Designing a minibinder against a Bacillaceae FMN reductase-like protein

The target is an NADPH-dependent FMN reductase-like domain-containing protein from Bacillaceae, and the sequence used here may be just one domain of it.

The target sequence is: MTKAVVITGSPKKTSRLNGPVVYVISDLELKGCDVSHVVVADLPAEDLLYANFTSDAIIHATQLVKDADIVVVATQVYKASYTGVLKCFLDLVPERGLAGKKVLPLAMGGTTAHLLMLEFALKPVLSVLGANAIEQGVFIQDKQVVRAADDSFELGEDCKLRLDQAVEGLLEGVTIEQVV

The 70-residue binder starts as: MSKEEREQKAAMKKMAKFLRERVLIRIKMGKSAQDAIDKTIDTYKSLFAPSNIKTYKEALEEYFKEQGLL

A model of the two together, with the target as the first chain:
């Protein structure tokens, strides 16, 4: 069974980044993946900040990454880069912890002028962790994600199309066991 | 019941239906009903208020018990 882990790198648990993230989780599930969700903001802040490798919460979260065939790394753009809290978590991923995995970066920001942070900030870190199949990535503008009154998110149609294509790319060449 | 209460109740019903469908996917993958519920709640809890986590979890447990799966 194909395992996927989706990492939400926002320091705010209620971020609009959750809209695209949950959209991707749902699509991977519908396509037969066993999906786990690591919300970095739920991890103990002292363990992240001070690199406590022996924390049970950290060990569990990094074990989900280790077990995954597919890794989605989602972040908001902070200062033309990814978030500091995401870097704290990635610093705790073991050497070569993304080797042999398909990796999709997602970034959300206020202006498309920051889309280059995927290439010049985030992907270099993913490459150092051994990622050898990094997808193009998806840059999402904040305005394409609206929180509805029913706790759901509404995504722009172009955003949904690009996310759908990105998930198809992640699953290309991956064997999915299906239960009929 | 106020307008806001009616809208919130409708939203919770819609979310509960969504969560049930995702639990079923995990059961079809071979997870126990309880493990599927727990993992589904953990996976999607960022969508709903933390105060509603227990409510959604209990609603899922009740539903799957009624279905004979829990």
């Amino acid at each position: 069974m194909t395992k996927a882990v989706v990492i939400t790198g926002s320091p705010k648990k209620t971020s609009r980044l959750n809209g695209p993230v949950v959209y991707v989780i749902s699509d991977l599930e519908l396509k037969g993946c066993d999906v786990s969700h690591v919300v970095v903001a739920d991890l103990p802040a002292e363990d992240l900040l001070y690199a406590n490798f022996t924390s049970d919460a950290i060990i569990h979260a990094t074990q989900l990454v280790k077990d995954a065939d597919i890794v989605v790394v989602a972040t908001q753009v902070y200062k033309a880069s990814y978030t500091g809290v995401l870097k704290c978590f990635l610093d705790l991923v073991p050497e070569r912890g993304l080797a042999g995995k398909k990796v999709l970066p997602l970034a959300m920001g206020g202006t498309t002028a920051h889309l280059l942070m995927l290439e010049f900030a985030l992907k270099p870190v993913l490459s150092v962790l051994g990622a050898n199949a990094i997808e193009q990535g998806v840059f999402i503008q904040d305005k394409q994600v609206v929180r509805a009154a029913d706790d759901s998110f509404e995504l722009g149609e172009d955003c949904k199309l690009r996310l759908d294509q990105a998930v198809e790319g992640l699953l290309e060449g991956v064997t999915i066991e299906q239960v009929v | 019941m106020s307008k806001e209460e009616r809208e919130q109740k409708a939203a919770m019903k819609k979310m509960a239906k969504f969560l049930r469908e995702r639990v079923l996917i995990r059961i079809k993958m071979g997870k126990s009903a309880q493990d599927a519920i727990d993992k589904t709640i953990d996976t999607y809890k960022s969508l709903f208020a933390p105060s509603n986590i227990k409510t959604y979890k209990e609603a899922l447990e009740e539903y799957f018990k009624e279905q004979g799966l829990l």

The site on the target takes in a helix running through N18, V22, I25, E29 and L30, a strand from D34 to V39, the nearby D42, and the stretch from A149 to S152. The binder meets it with two helices joined by a loop. All structures and binding outcomes here are computational estimates, and none has been measured.

Each candidate is built from the parent sequence, meaning the best design so far, and is compared with it. Mutations are carried forward only when the candidate is predicted to bind better.

Would M to R at position 15, together with K to R at position 45, strengthen the binder's grip? Yes, the predicted grip is stronger, and both enter the parent sequence. On the first helix, M15 has no steady contact, whereas R15 hydrogen bonds to the backbone of target D150. On the second, K45 only grazes target D42, whereas R45 forms a salt bridge with it and rests against V39. Arginine's long reach and positive charge plausibly suit both acidic spots, though this candidate cannot divide the credit.

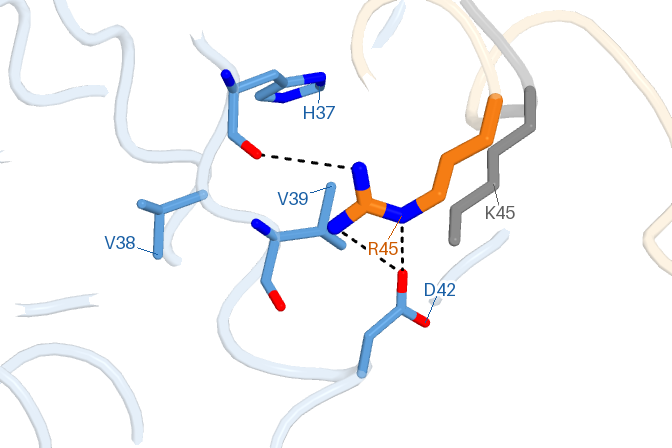
K to R at position 45 beside target H37, V39 and D42, with the old side chain gray, the new one orange and target residues blue. In every panel, a dashed line is a polar contact in that particular model; the text follows the consensus of the predictions, so the two can differ.

Does S to V at position 46 help, hurt or make no difference? It helps in the prediction, and V46 is kept. Serine on the second helix touches only target N18, while valine also reaches H37 and V39. A compact, branched, nonpolar side chain seems to fill this space more completely.

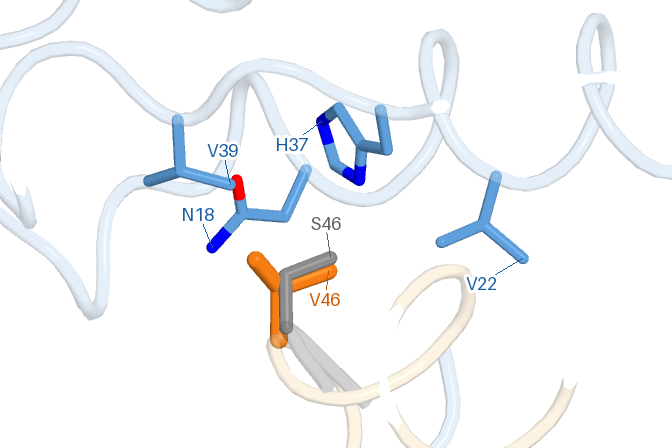
S to V at position 46, with target N18, V22, H37 and V39.

Is M to R at position 29 an improvement? No, predicted binding is about the same, so M29 stays. Late in the first helix, methionine lies against target M1, G32 and V179. Arginine keeps the first two and hydrogen bonds to the backbone of target E29 and C33, but the V179 contact goes, as does the salt bridge from binder K31 to target D34. Gains and losses may simply cancel.

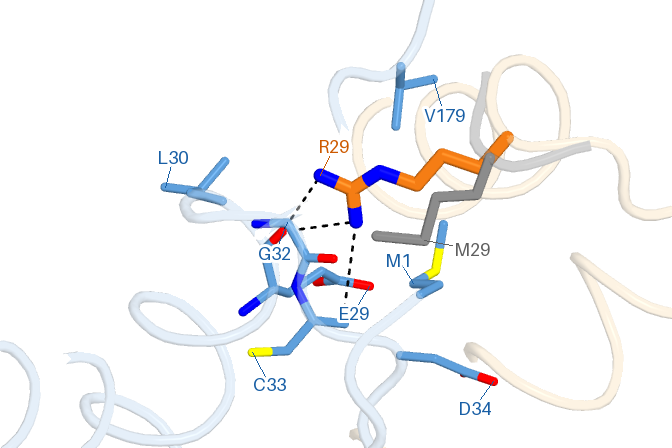
M to R at position 29, with target M1, E29, G32, C33 and V179.

Is the effect of E to I at position 7 positive, negative or null? The computed effect on affinity is positive, and I7 joins the parent sequence. Glutamate, early in the first helix, has no steady partner, while isoleucine packs against target D150. The gain may come from that packing, from removing a negative charge near an aspartate, or from both.

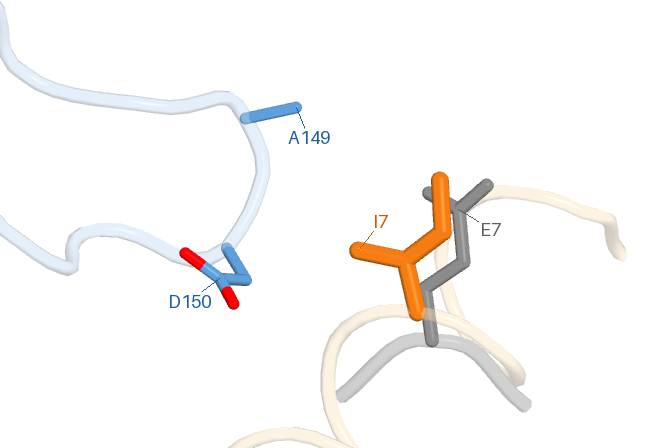
E to I at position 7, near target A149 and D150.

Would R to Y at position 15 tighten the binder's hold? No, the modelled hold weakens, and R15 remains. Tyrosine leans on target S152 but gives up the hydrogen bond to the D150 backbone. Ring packing appears to be a poor substitute for a positively charged hydrogen bond donor beside this acidic stretch.

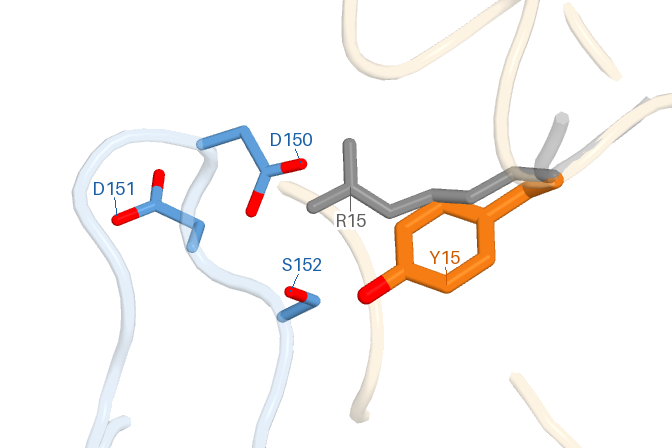
R to Y at position 15, with target D150, D151 and S152.

Does Q to D at position 8, combined with V to R at position 46, help or hurt? It hurts predicted binding badly, and both are dropped. In the parent sequence, Q8 on the first helix hydrogen bonds to the backbone of target A149, and V46 nestles among N18, H37 and V39. The candidate has no reliable bound arrangement to inspect. Aspartate brings negative charge near target D150 and arginine may overcrowd valine's space, so either could be responsible.

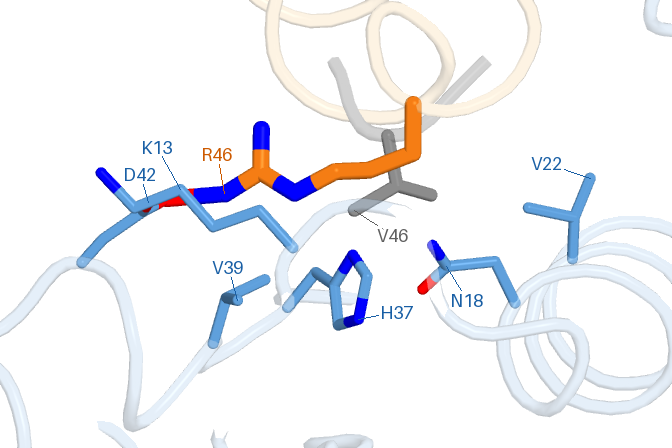
V to R at position 46, with target N18, V22, H37 and V39.

Do I to E at position 7 and R to Q at position 15 make a better binder? No, they are a predicted regression and are set aside. Both first-helix positions lose their hold on target D150, and neither new residue finds a steady partner. Reversing the isoleucine mutation probably costs something, so glutamine's own share is unclear.

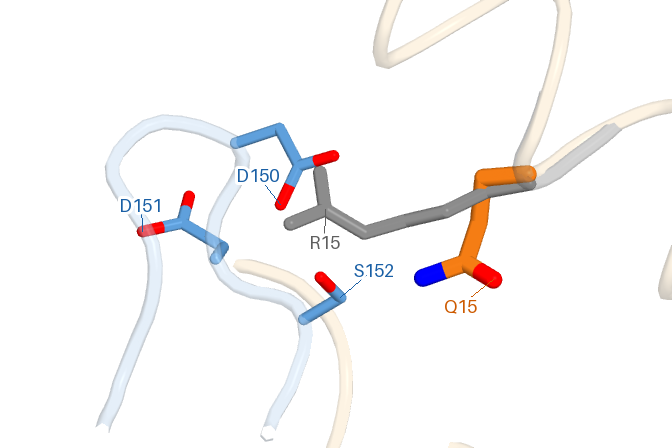
R to Q at position 15, facing target D150, D151 and S152.

Which way does R to D at position 15 move affinity? The expected effect is negative, so arginine stays. Aspartate loses the hydrogen bond to the target D150 backbone and makes no lasting contact. It is short and shares the charge of target D150 and D151. Every replacement for R15 so far loses this bond, which suggests that the bond matters.

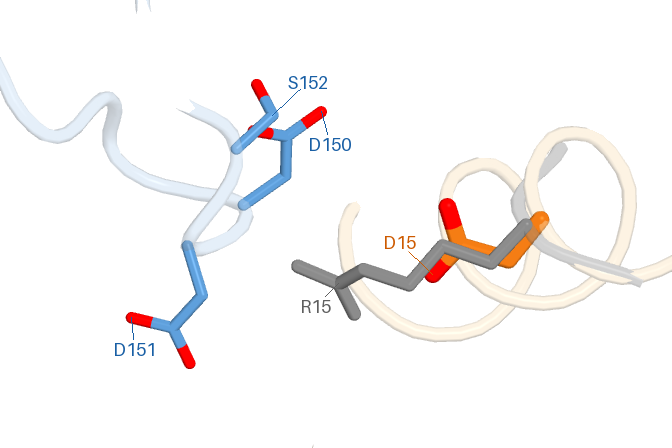
R to D at position 15, alongside target D150, D151 and S152.

Would R to W at position 45 strengthen the grip? No, the predicted grip is weaker, and R45 is retained. Tryptophan spreads over target K13, V39 and D42 but cannot form arginine's salt bridge to D42. Binder T43 also loses a hydrogen bond to the backbone of target V35. Charge pairing seems worth more here than a broad aromatic surface.

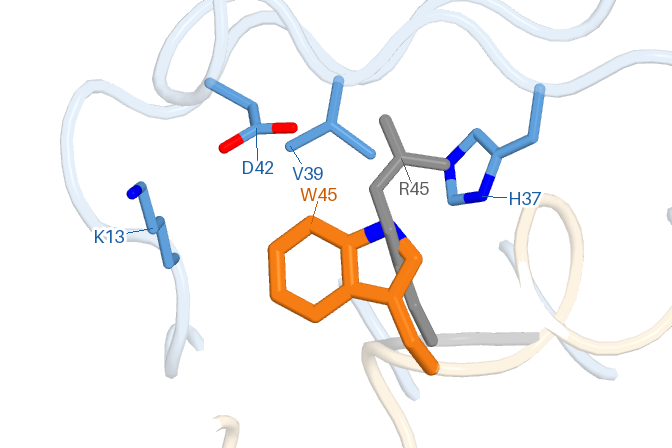
R to W at position 45, with target K13, H37, V39 and D42.

Does I to L at position 7, along with D to I at position 42, help, hurt or do nothing? It hurts in the model, and neither is kept. Leucine fails to maintain isoleucine's packing on target D150. On the second helix, the binder's D42 brushes target H37, while I42 has no steady contact, and the bond from binder T43 to target V35 disappears. Side-chain shape may matter at position 7, but the two mutations cannot be separated.

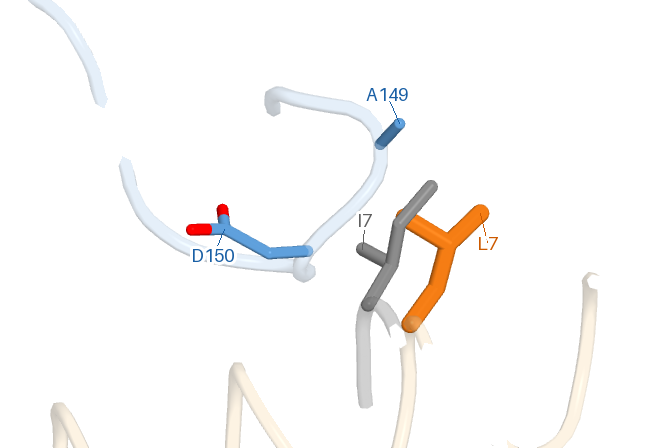
I to L at position 7, next to target A149 and D150.

Do Y to E at position 44 and L to K at position 47 improve on the parent sequence? No, they are predicted to be a severe regression and are discarded. On the second helix, Y44 covers target V22, I25 and E29 and hydrogen bonds to E29, while L47 also rests on V22. The candidate yields no trustworthy model of the complex. Placing two charges against a largely nonpolar patch is a likely cause.

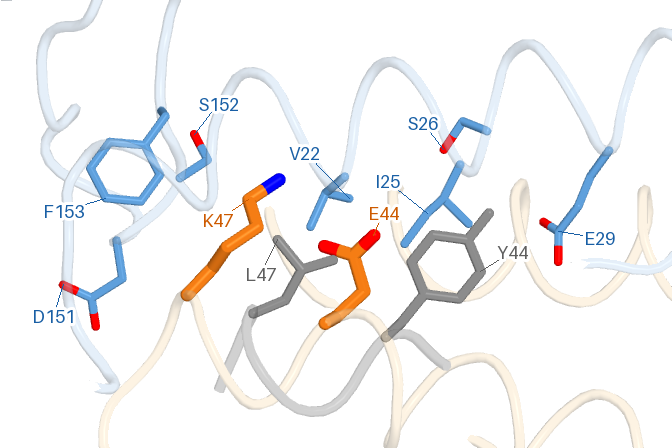
Y to E at position 44 and L to K at position 47, with target V22, I25, S26 and E29.

Is the effect of K to R at position 31 positive, negative or null? It is essentially null in the prediction, so K31 stays. From the binder's loop, lysine only skims target D34, while arginine forms a salt bridge with it. Binder K39 already pairs with D34, which may leave little for a second partner to add.

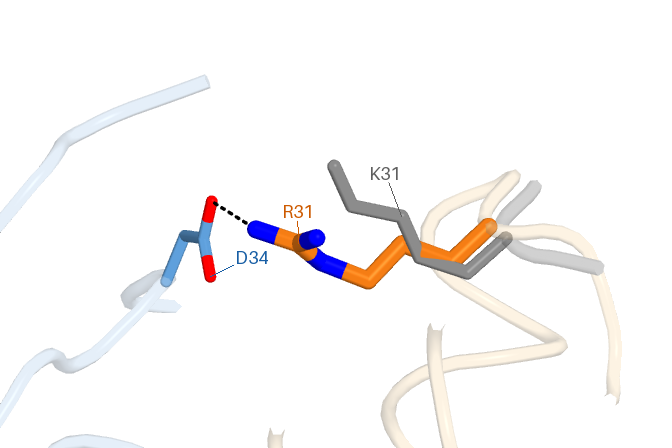
K to R at position 31, near target D34.

Would L to R at position 47 firm up the interface? No, computed binding is much weaker, and leucine remains. Both side chains lie against target V22, so the contacts alone do not explain the drop. One possibility is the cost of shielding a charged group from water beside a nonpolar residue.

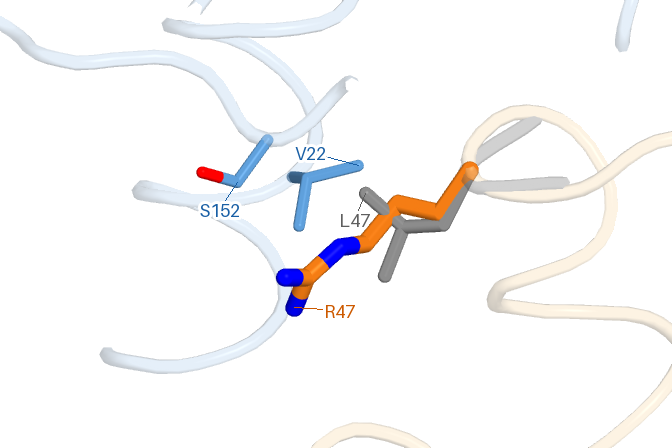
L to R at position 47, with target V22 and S152.

Does R to Y at position 22 help or hurt? It hurts predicted binding greatly and is not carried forward. R22, on the first helix, hydrogen bonds to target S26 and stretches along E29 and L30. With tyrosine, the binder has no dependable placement. A rigid, neutral ring may be unable to mimic a flexible chain whose positive tip suits the neighborhood of E29.

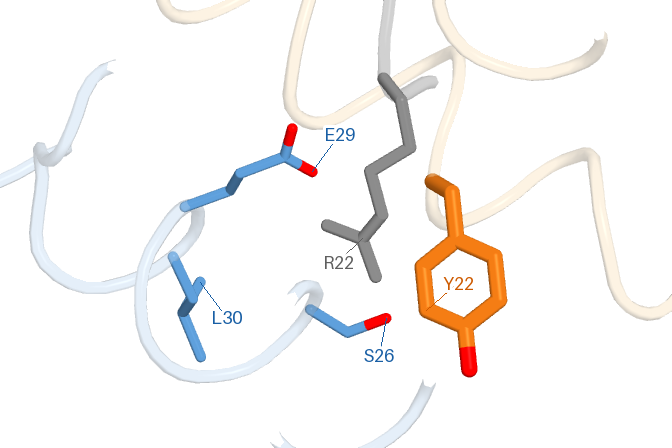
R to Y at position 22, with target S26, E29 and L30.

Is I to E at position 25 an improvement? No, the prediction is a regression, so the binder keeps I25. This first-helix isoleucine makes only glancing contact with target E29 and L30. Glutamate packs against L30, but binder R22 loses its hydrogen bond to target S26. The added negative charge may clash with E29 or draw R22 out of position.

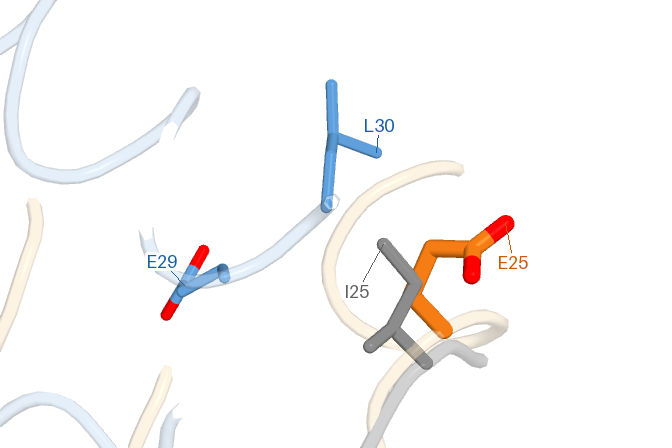
I to E at position 25, beside target E29 and L30.

What is the joint effect of M to A at position 29 and L to V at position 47? It is strongly negative for predicted affinity, and both are dropped. Alanine still touches target M1 but loses G32, while valine keeps V22 and adds F153. Elsewhere, binder I7, T43 and R45 lose contacts with target D150, V35 and V39, respectively. Shortening two side chains may unsettle the whole fit, though neither can be blamed alone.

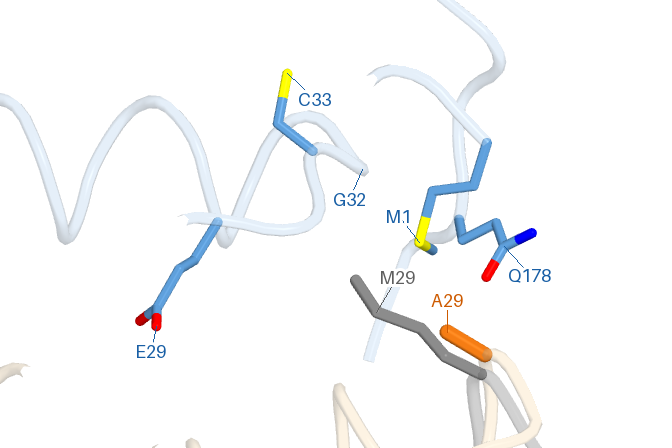
M to A at position 29, with target M1, E29, G32 and C33.

Would I to P at position 25 strengthen the binder's hold? No, the expected hold is far weaker, and isoleucine stays. Proline loses the light contact with target E29 and L30, and binder M29 slips off target G32. Lacking a backbone amide hydrogen, proline probably distorts the first helix between R22 and R26, both of which engage the target.

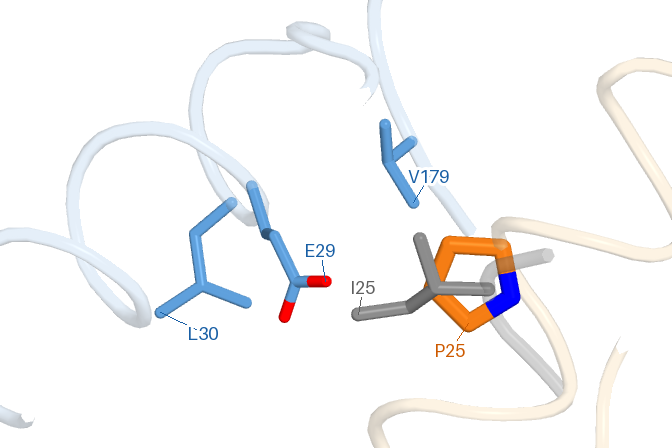
I to P at position 25, with target E29, L30 and V179.

Does Y to K at position 44 help, hurt or leave things unchanged? It hurts modelled binding severely, so Y44 stays. No convincing bound arrangement emerges once the ring that covers target V22 and I25 and hydrogen bonds to E29 is gone. Lysine could in principle pair with E29, but charge apparently cannot replace that broad packing surface.

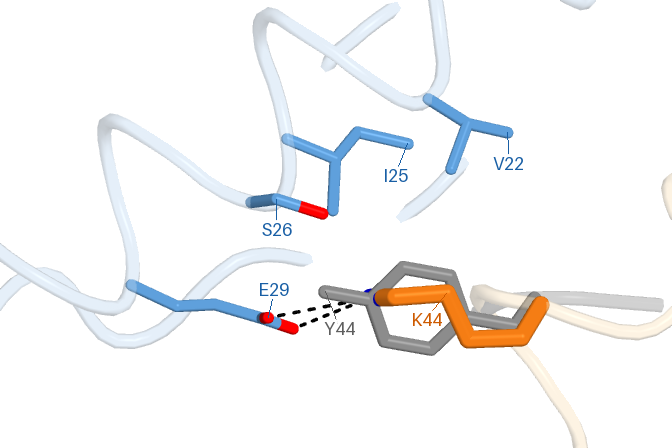
Y to K at position 44, with target V22, I25, S26 and E29.

The best design overall carries four mutations: E to I at position 7, M to R at position 15, K to R at position 45 and S to V at position 46. It is predicted to bind far better than the starting design, with a confidently modelled interface.

Its sequence is: MSKEERIQKAAMKKRAKFLRERVLIRIKMGKSAQDAIDKTIDTYRVLFAPSNIKTYKEALEEYFKEQGLL

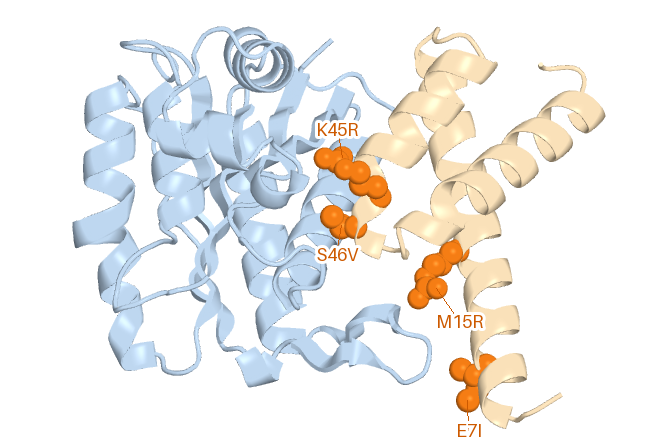
The final complex, with the target pale blue, the binder pale orange and the side chains that differ from the start as orange spheres.

So what does this target want? Around its V22 and I25, the predictions favor binder Y44 and L47, an aromatic ring with a hydroxyl for target E29 and an uncharged, nonpolar neighbor. Next to them, compact V46 fills the space by target N18, H37 and V39. Arginine is favored at position 22 against target S26, E29 and L30, at position 45 against target D42, and at position 15 against the D150 backbone, with isoleucine at position 7 packing on that same aspartate. Binder R26, K39 and T43 also contact the target's helix and strand, but no candidate varies them.

The predictions disfavor lysine at position 44, arginine at 47, aromatic rings in place of the arginines at 15, 22 and 45, acidic residues at 7, 15 and 25, and proline within the first helix. They also give little reason to add arginine at 29 or 31, where new polar contacts leave expected binding about the same.